Side-chain substitutions in a minibinder against myosin light chain alkali

The binder covered a largely helical surface of myosin light chain alkali. At its centre lay a patch of aromatic and aliphatic side chains, bordered on one side by two arginines and a glutamate, and on another by a helix end carrying both acidic and basic residues. The binder, 67 residues long, laid two helices across this site.

Target sequence: MADLSARDIERANFVFSIYDFEGNGTVDAVNLGDMLRALNLNPTLATVEKLGGTKKKNEKKLKVDEFLPIFSQVKKEKEQGTFEDFLECLKLYDKEENGKMMAAELSHTLLSLGERLSDAETEEVLKDCMDQEDDDGFIPYEPFLKKMMA

Starting binder sequence: PEFNLDFETEEEIRELMRDIVEYNRILDKAIEKLKKSGSSQVARLEALREEYKEQLAELMSRYKRLN

Computed backbone of the complex, before any changes:
């Protein structure tokens, strides 16, 4: 909950309002998976069921204060897996093993993996790489990746 | 929604347009799924999507006037 940005909360509230068909502050838990996918997440069916999703409608209702922690958990799980994958790829490009790489190589590598990034993440990568490189063109890639994926 | 141009810079307008594009993407995914299930909610969501399309067009017009 505290780890969601204001923008994340706004988007989650928007999705919640779409699925609040009765206008009473609740959504049917059968829609949980689709709600998370609308927020550009890809939880497994097992994860959706573990976190409270149901297979049939009219079995369980969720309030927004129950949905937001579920969104936060799924977002963190996606970011952790994606972060580790990207970090391993970036380490292969760090020939000096000093935790830094050229901004041009960093941006190219992350954009080459772009099928795993949302459109917003792609735009942020380009902007941040251009804004944060040092005078020699290098960026400490692990802190950069942590900020980008937060 | 009415916008006060004294408080909206080029960057603020661009961020609003990006947000509306993202909301329309969310709506498109929800509409696609709900059409498959035959939901009565599709008409409401399509009306909202059209409203956001109109707001995006208005923001684009304001952006062009600033440039």
């Amino acid at each position: 909950m505290a780890d969601l940005s204001a923008r994340d909360i706004e988007r989650a509230n928007f999705v919640f309002s779409i699925y609040d068909f009765e206008g009473n502050g609740t959504v049917d838990a059968v829609n949980l998976g689709d709600m998370l996918r609308a927020l550009n997440l890809n939880p497994t069916l097992a994860t959706v069921e573990k976190l409270g999703g149901t297979k049939k409608k009219n079995e369980k209702k969720l309030k927004v204060d129950e949905f937001l922690p579920i969104f936060s958990q799924v977002k963190k799980e996606k970011e952790q897996g994606t972060f580790e994958d990207f970090l391993e790829c970036l380490k292969l490009y760090d020939k000096e093993e000093n935790g830094k790489m050229m901004a041009a190589e960093l941006s190219h590598t992350l954009l080459s993996l772009g099928e795993r990034l949302s459109d917003a993440e792609t735009e942020e990568v380009l902007k941040d790489c251009m804004d944060q490189e040092d005078d020699d063109g290098f960026i400490p890639y692990e802190p950069f990746l942590k900020k980008m994926m937060a | 929604p009415e916008f006060n141009l004294d408080f909206e810079t080029e960057e603020e307008i661009r961020e609003l347009m990006r947000d509306i594009v993202e909301y329309n993407r969310i709506l498109d995914k929800a509409i696609e799924k709900l059409k498959k299930s035959g939901s009565s909610q599709v008409a409401r969501l399509e009306a909202l999507r059209e409203e956001y399309k109109e707001q995006l067009a208005e923001l684009m017009s304001r952006y062009k006037r600033l440039n």

In the starting design, helix 1 placed Y23, I26 and L27 against target F14, while its D19 and E22 formed salt bridges with target R7. Further along, binder K29, A30, K33 and L34 met target A38, Y19, D34 and F21, respectively. Helix 2 contributed Q41, R44, L45, L48 and Y52, which faced target F21, I18 and F14. Each variant was compared with the baseline, meaning the best design up to that point. All structures and outcomes described here were computed predictions, and none was measured in a laboratory.

1. The double substitution Q41W/Y52I, on helix 2, produced a large predicted loss. In the baseline, binder Q41 had rested against target F21 and binder Y52 against target F14, but the variant could not be placed on the target with confidence. Tryptophan may have been too bulky beside F21, or isoleucine too short to reach F14, and the pairing left these possibilities unresolved. The starting design remained the baseline.

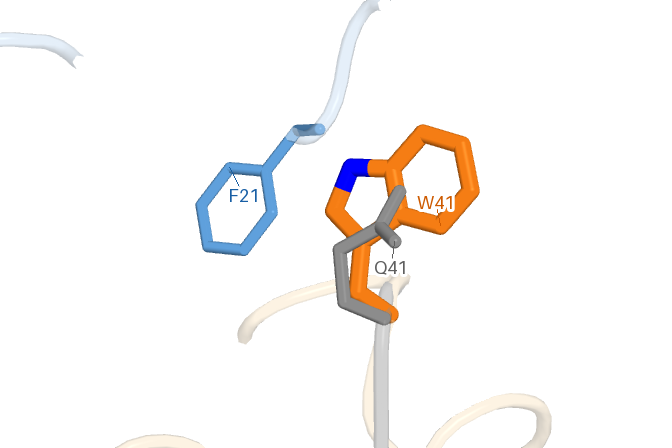
Q41W beside target F21, with the variant laid onto the earlier design's pose, the old side chain in gray, the new one in orange and the target residue in blue. Each close-up shows one of several predicted models, with close polar atoms joined by dashes; only those that persist from model to model count as bonds in the text.

2. Y52F left the prediction essentially unchanged. Phenylalanine lay against target F14 just as tyrosine had, which suggested that the ring supplied this helix 2 contact and that the hydroxyl added little. The substitution was not carried forward.

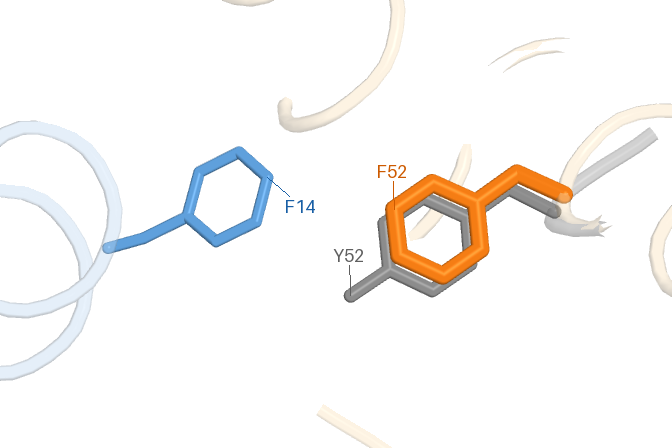
Y52F on the binder, shown with target F14.

3. With I13F, in helix 1, there was neither a predicted gain nor a loss. Neither side chain made a lasting contact with the target, so the larger ring had no evident surface to cover. Elsewhere, binder D19 acquired a salt bridge with target R11, but this brought no overall advantage and the baseline kept I13.

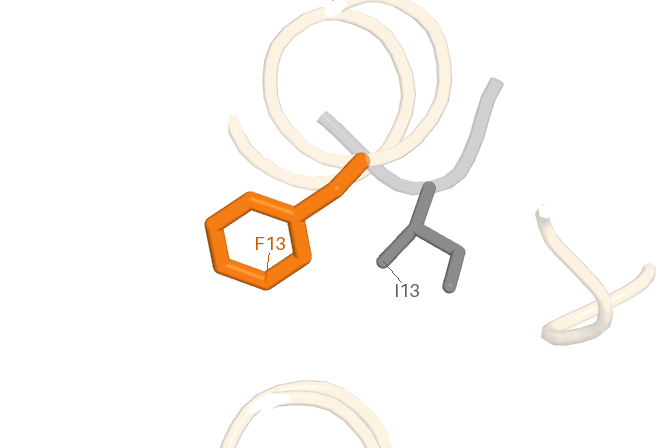
I13F on the binder, with no target residue near enough to be drawn.

4. E22W/L34V altered two positions on helix 1 and incurred a large predicted loss. Binder E22 had paired with target R7, and binder L34 had touched target F21; after the substitutions, no reliable binding arrangement emerged. Tryptophan removed a negative charge facing a basic part of the target, while valine shortened a hydrophobic side chain and is less suited to a helix than leucine. Either could have been responsible.

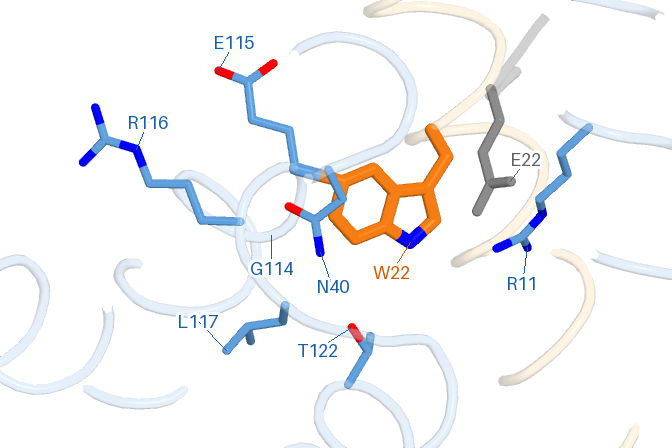
E22W, shown with target residues including R11, N40, E115 and R116.

5. For E22K/Q41S, the predicted loss was large. The baseline's salt bridge from binder E22 to target R7 and its contact from binder Q41 to target F21 gave way to an uncertain placement of the whole binder. Lysine would be expected to repel the nearby arginine, and serine might fall short of the phenylalanine ring, although the variant did not separate these effects.

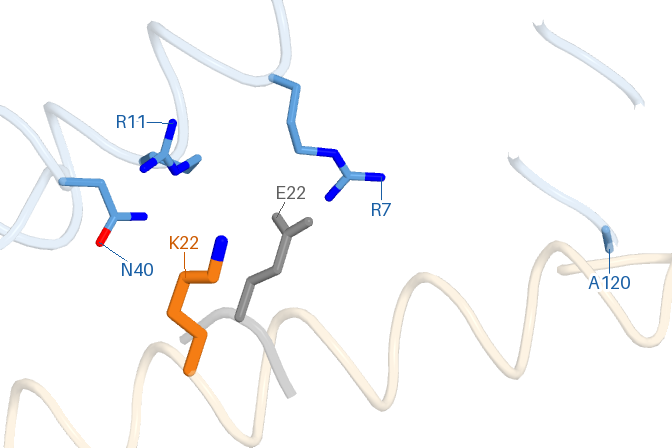
E22K, shown with target R7, R11, N40 and A120.

6. E22I, made alone, caused a large predicted loss. The binder, previously linked through E22 to target R7, no longer had a well-defined position, so changing this one residue was enough to unsettle the modelled complex. Isoleucine is uncharged and branches close to the backbone, and it probably made a poor replacement for a flexible acidic side chain beside the target's arginines.

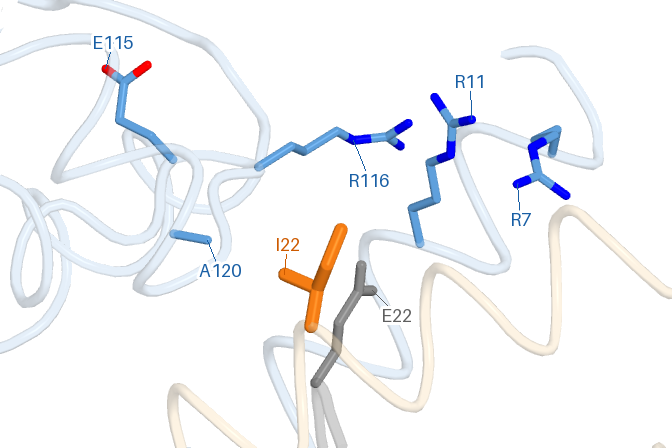
E22I, shown with target R7, R11, E115, R116 and A120.

7. The single substitution Q41F led to a large predicted loss. Glutamine had packed against F21 in a target loop, and although two phenylalanine rings can associate favorably, the variant yielded no dependable pose. Together with the variant containing Q41W, this suggested that a bulky aromatic group was poorly accommodated here, but no specific clash could be identified.

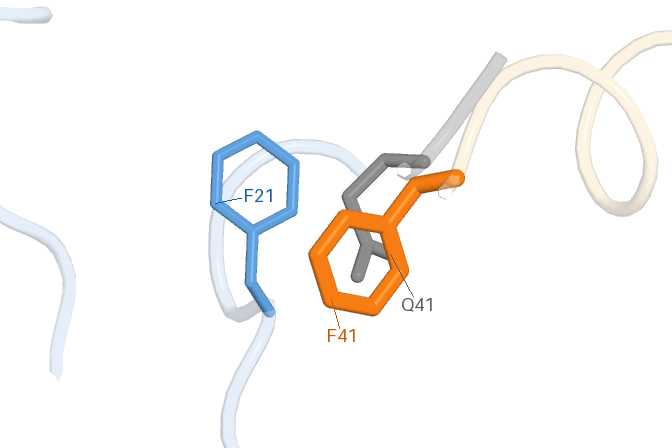
Q41F on the binder, shown with target F21.

8. Combining two helix 1 substitutions as E22N/R25M resulted in a large predicted loss. Binder R25 had no persistent partner on the target, whereas binder E22 had bridged to target R7, and the variant's placement was too uncertain to assign new contacts. Asparagine is polar but shorter than glutamate and neutral. The outcome fitted a need for glutamate at position 22, though a contribution from R25M could not be excluded.

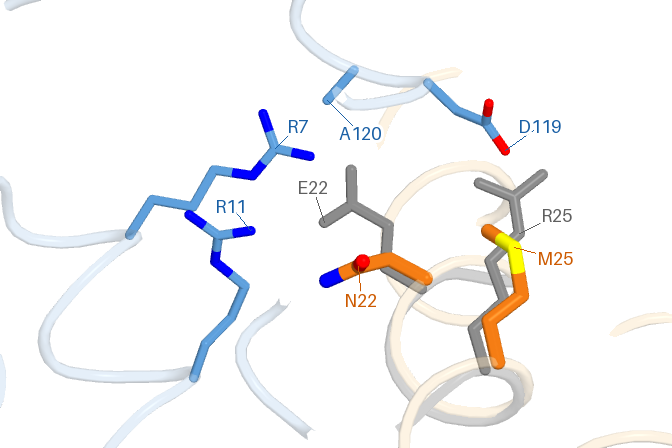
E22N/R25M with target R7, R11, D119 and A120, the variant laid onto the earlier design's pose.

9. K33N, in helix 1, gave a predicted gain over the starting design. Asparagine lay against target D34, as lysine had, and binder K29 lost its hydrogen bond to target N40. These contacts did not explain the improvement. Lysine had formed no salt bridge with D34, however, so removing its charge sacrificed no established ion pair. The K33N variant became the baseline.

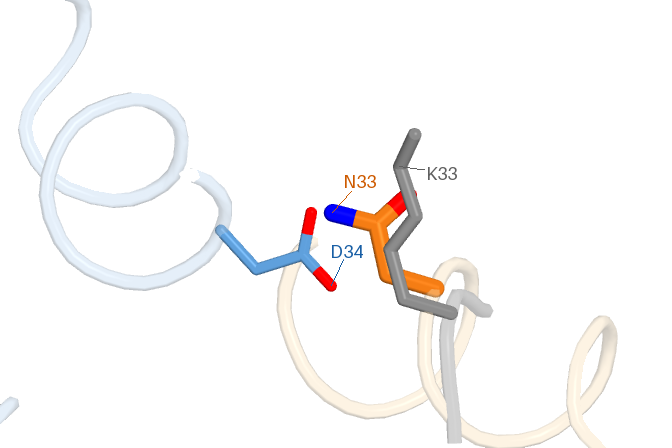
K33N on the binder, shown with target D34.

10. P1F/I26Y brought a large predicted loss relative to the new baseline. At the binder's N-terminus, both proline and phenylalanine touched target F14. In helix 1, I26 had fitted against target R11, F14 and V15; tyrosine retained those partners, reached target L39 and hydrogen-bonded to R11. The added contacts therefore did not make a better design. The large ring may have strained the packing at the centre of the interface, but its effect was not isolated from that of P1F.

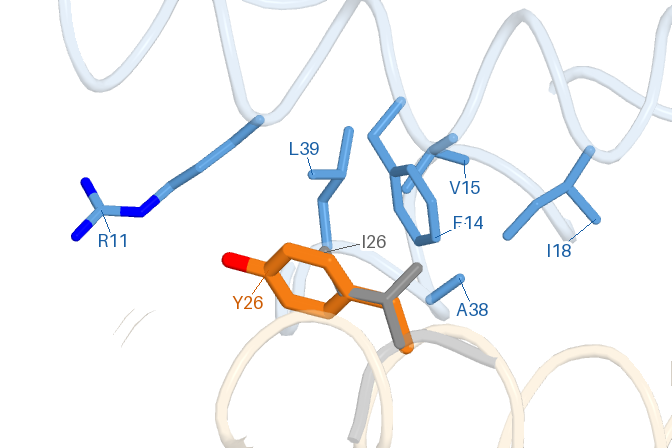
I26Y, shown with target R11, F14, V15, I18, A38 and L39.

11. R44K, on helix 2, was predicted to be about neutral. Arginine had donated a hydrogen bond to the backbone of target I18, whereas lysine found no stable partner. Binder R18 gained a contact with target A120, binder A30 shifted from target Y19 to I18, and binder L27 and Y52 lost touch with target I18 and F14, respectively. The hydrogen bond thus appeared dispensable, or was offset by the rearrangement. R44 stayed in the baseline.

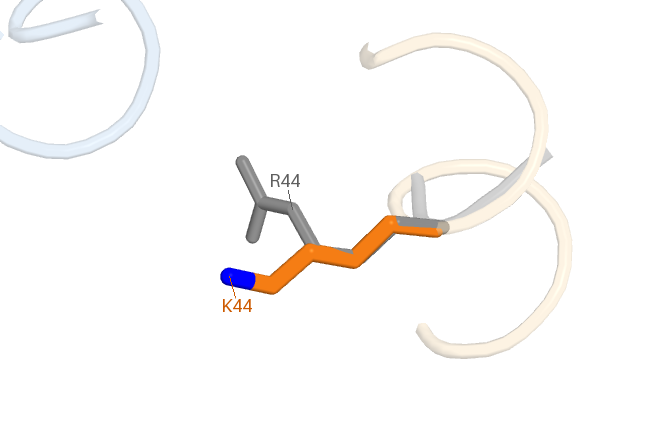
R44K with the old binder laid onto the new pose and no target residue close enough to be drawn.

12. From D19E/K29R, both in helix 1, came a predicted gain. Binder D19 had paired with target R7 while sitting near the like charge of target E10. The longer glutamate bridged to both R7 and R11 without that unfavorable neighbor. Binder R29 kept lysine's contact with target A38, hydrogen-bonded to its backbone and also lay against target N40. Meanwhile, binder A30 gained a contact with target I18, binder I26 lost one with target V15, and binder E22 gave up a salt bridge it had formed with target R11. Greater reach plausibly helped at either substituted position, and both substitutions entered the baseline together.

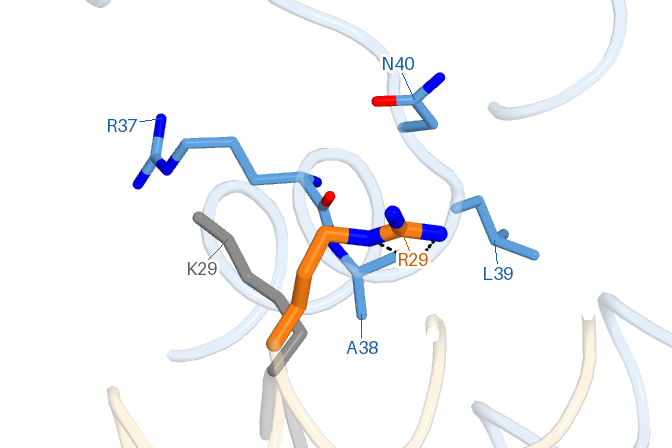
K29R, shown with target R37, A38, L39 and N40.

13. F7V/N33R registered a predicted gain. Binder position 7, in a loop, had no consistent contact with the target before or after. At binder position 33, arginine preserved the packing against target D34 and added a salt bridge to it, despite approaching the positive charge of target R37. This ion pair, which neither lysine nor asparagine had made, was a plausible source of the gain, although an indirect effect of F7V remained possible. Both substitutions were carried forward.

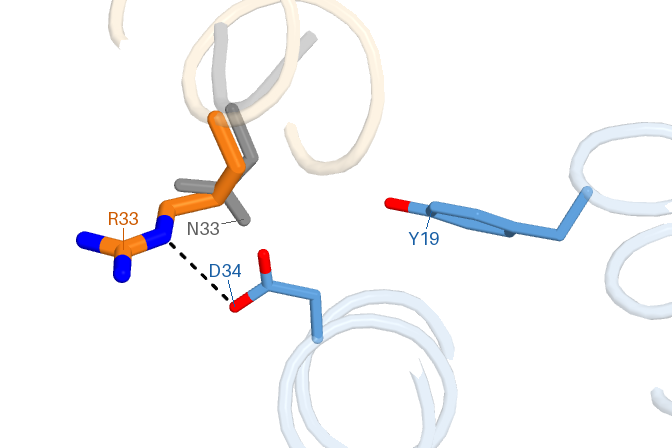
N33R, shown with target Y19 and D34.

14. The adjacent substitutions R33W/L34F ended in a large predicted loss. Tryptophan still touched target D34 but could not form the salt bridge. Binder L34 had by this stage rested on target Y19, and phenylalanine spread across target I18, Y19 and F21. Further along the helix, binder Y23 gained a hydrogen bond to the backbone of target R11, and binder R18 came near the like-charged target R7. The missing ion pair, crowding by two large rings or the new repulsion could each have contributed, and the baseline was retained.

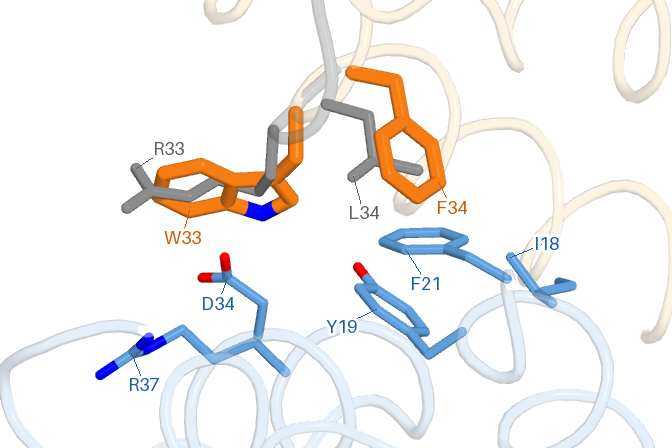
R33W/L34F, shown with target I18, Y19, F21, D34 and R37.

15. When E22Y was introduced, a large predicted loss followed. In this baseline, binder E22 packed against target R11 without a salt bridge, and tyrosine did the same, while binder I26 lost its own contact with R11. Position 22 was therefore sensitive even when there was no direct ion pair to break. Glutamate may have complemented the basic surface at longer range, or the ring may have disturbed neighboring packing.

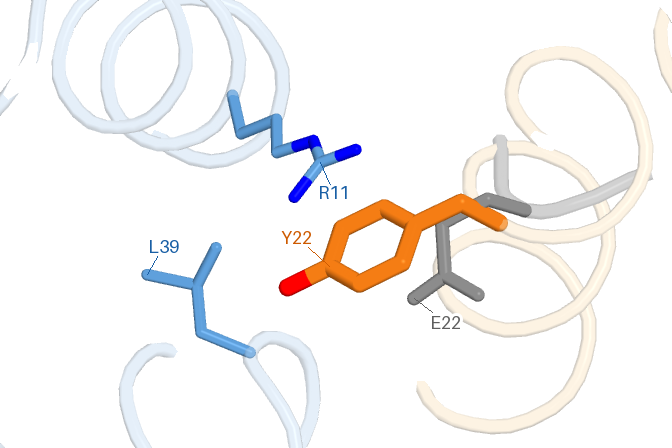
E22Y, shown with target R11 and L39.

16. R29V showed a predicted loss. Arginine had hydrogen-bonded to the backbone of target R37 and A38 and had lain against target A38 and N40, whereas valine kept only the packing on A38. Carbonyl groups at the end of a helix are often free to accept hydrogen bonds, and a short nonpolar side chain cannot donate them, which probably accounted for the result. The baseline kept R29.

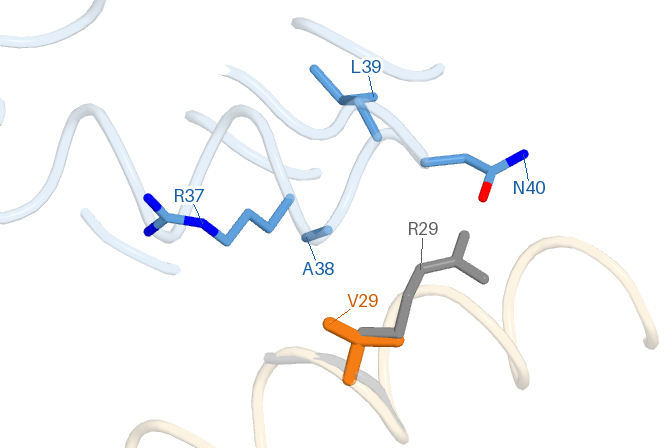
R29V, shown with target R37, A38, L39 and N40.

The best design overall was variant 13, which differed from the start by F7V/D19E/K29R/K33R. It represented a large predicted gain over the starting design, and its interface was modelled with confidence.

Final binder sequence: PEFNLDVETEEEIRELMREIVEYNRILDRAIERLKKSGSSQVARLEALREEYKEQLAELMSRYKRLN

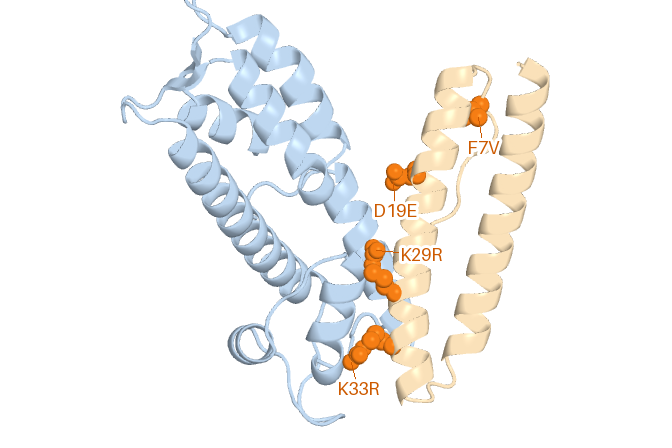
The whole final complex, with the target in pale blue, the binder in pale orange and the side chains that differ from the start as orange spheres.

For this target, the predictions favored a hydrophobic centre flanked by long charged side chains. In the final design, binder P1, Y23, I26, L27 and L48 covered target F14, while binder L27, A30, L34 and L45 covered the patch formed by target I18 and Y19. Most of these positions were never varied, so their roles were inferred from contacts alone. Facing target R7 and R11, the preferred design had glutamates at binder positions 19 and 22, with the firmest evidence at 22, where every variant carrying a replacement suffered a large predicted loss. On the other flank, the predictions favored arginine at binder position 29, donating hydrogen bonds to the backbone of target R37 and A38, and at position 33, pairing with target D34. Support for E19 and R33 came only from paired substitutions, and positive charge alone did not suffice at 33, since asparagine outranked lysine.

The conservative binder substitutions Y52F and R44K were tolerated without benefit, as was I13F away from the interface. Beyond these, the predictions favored keeping glutamine at binder position 41 beside target F21, preserving E22 and avoiding a short nonpolar residue at 29. They also argued against large aromatic side chains at binder positions 22 and 41 and, less conclusively, at 1, 26, 33 and 34, even where a ring touched more of the target.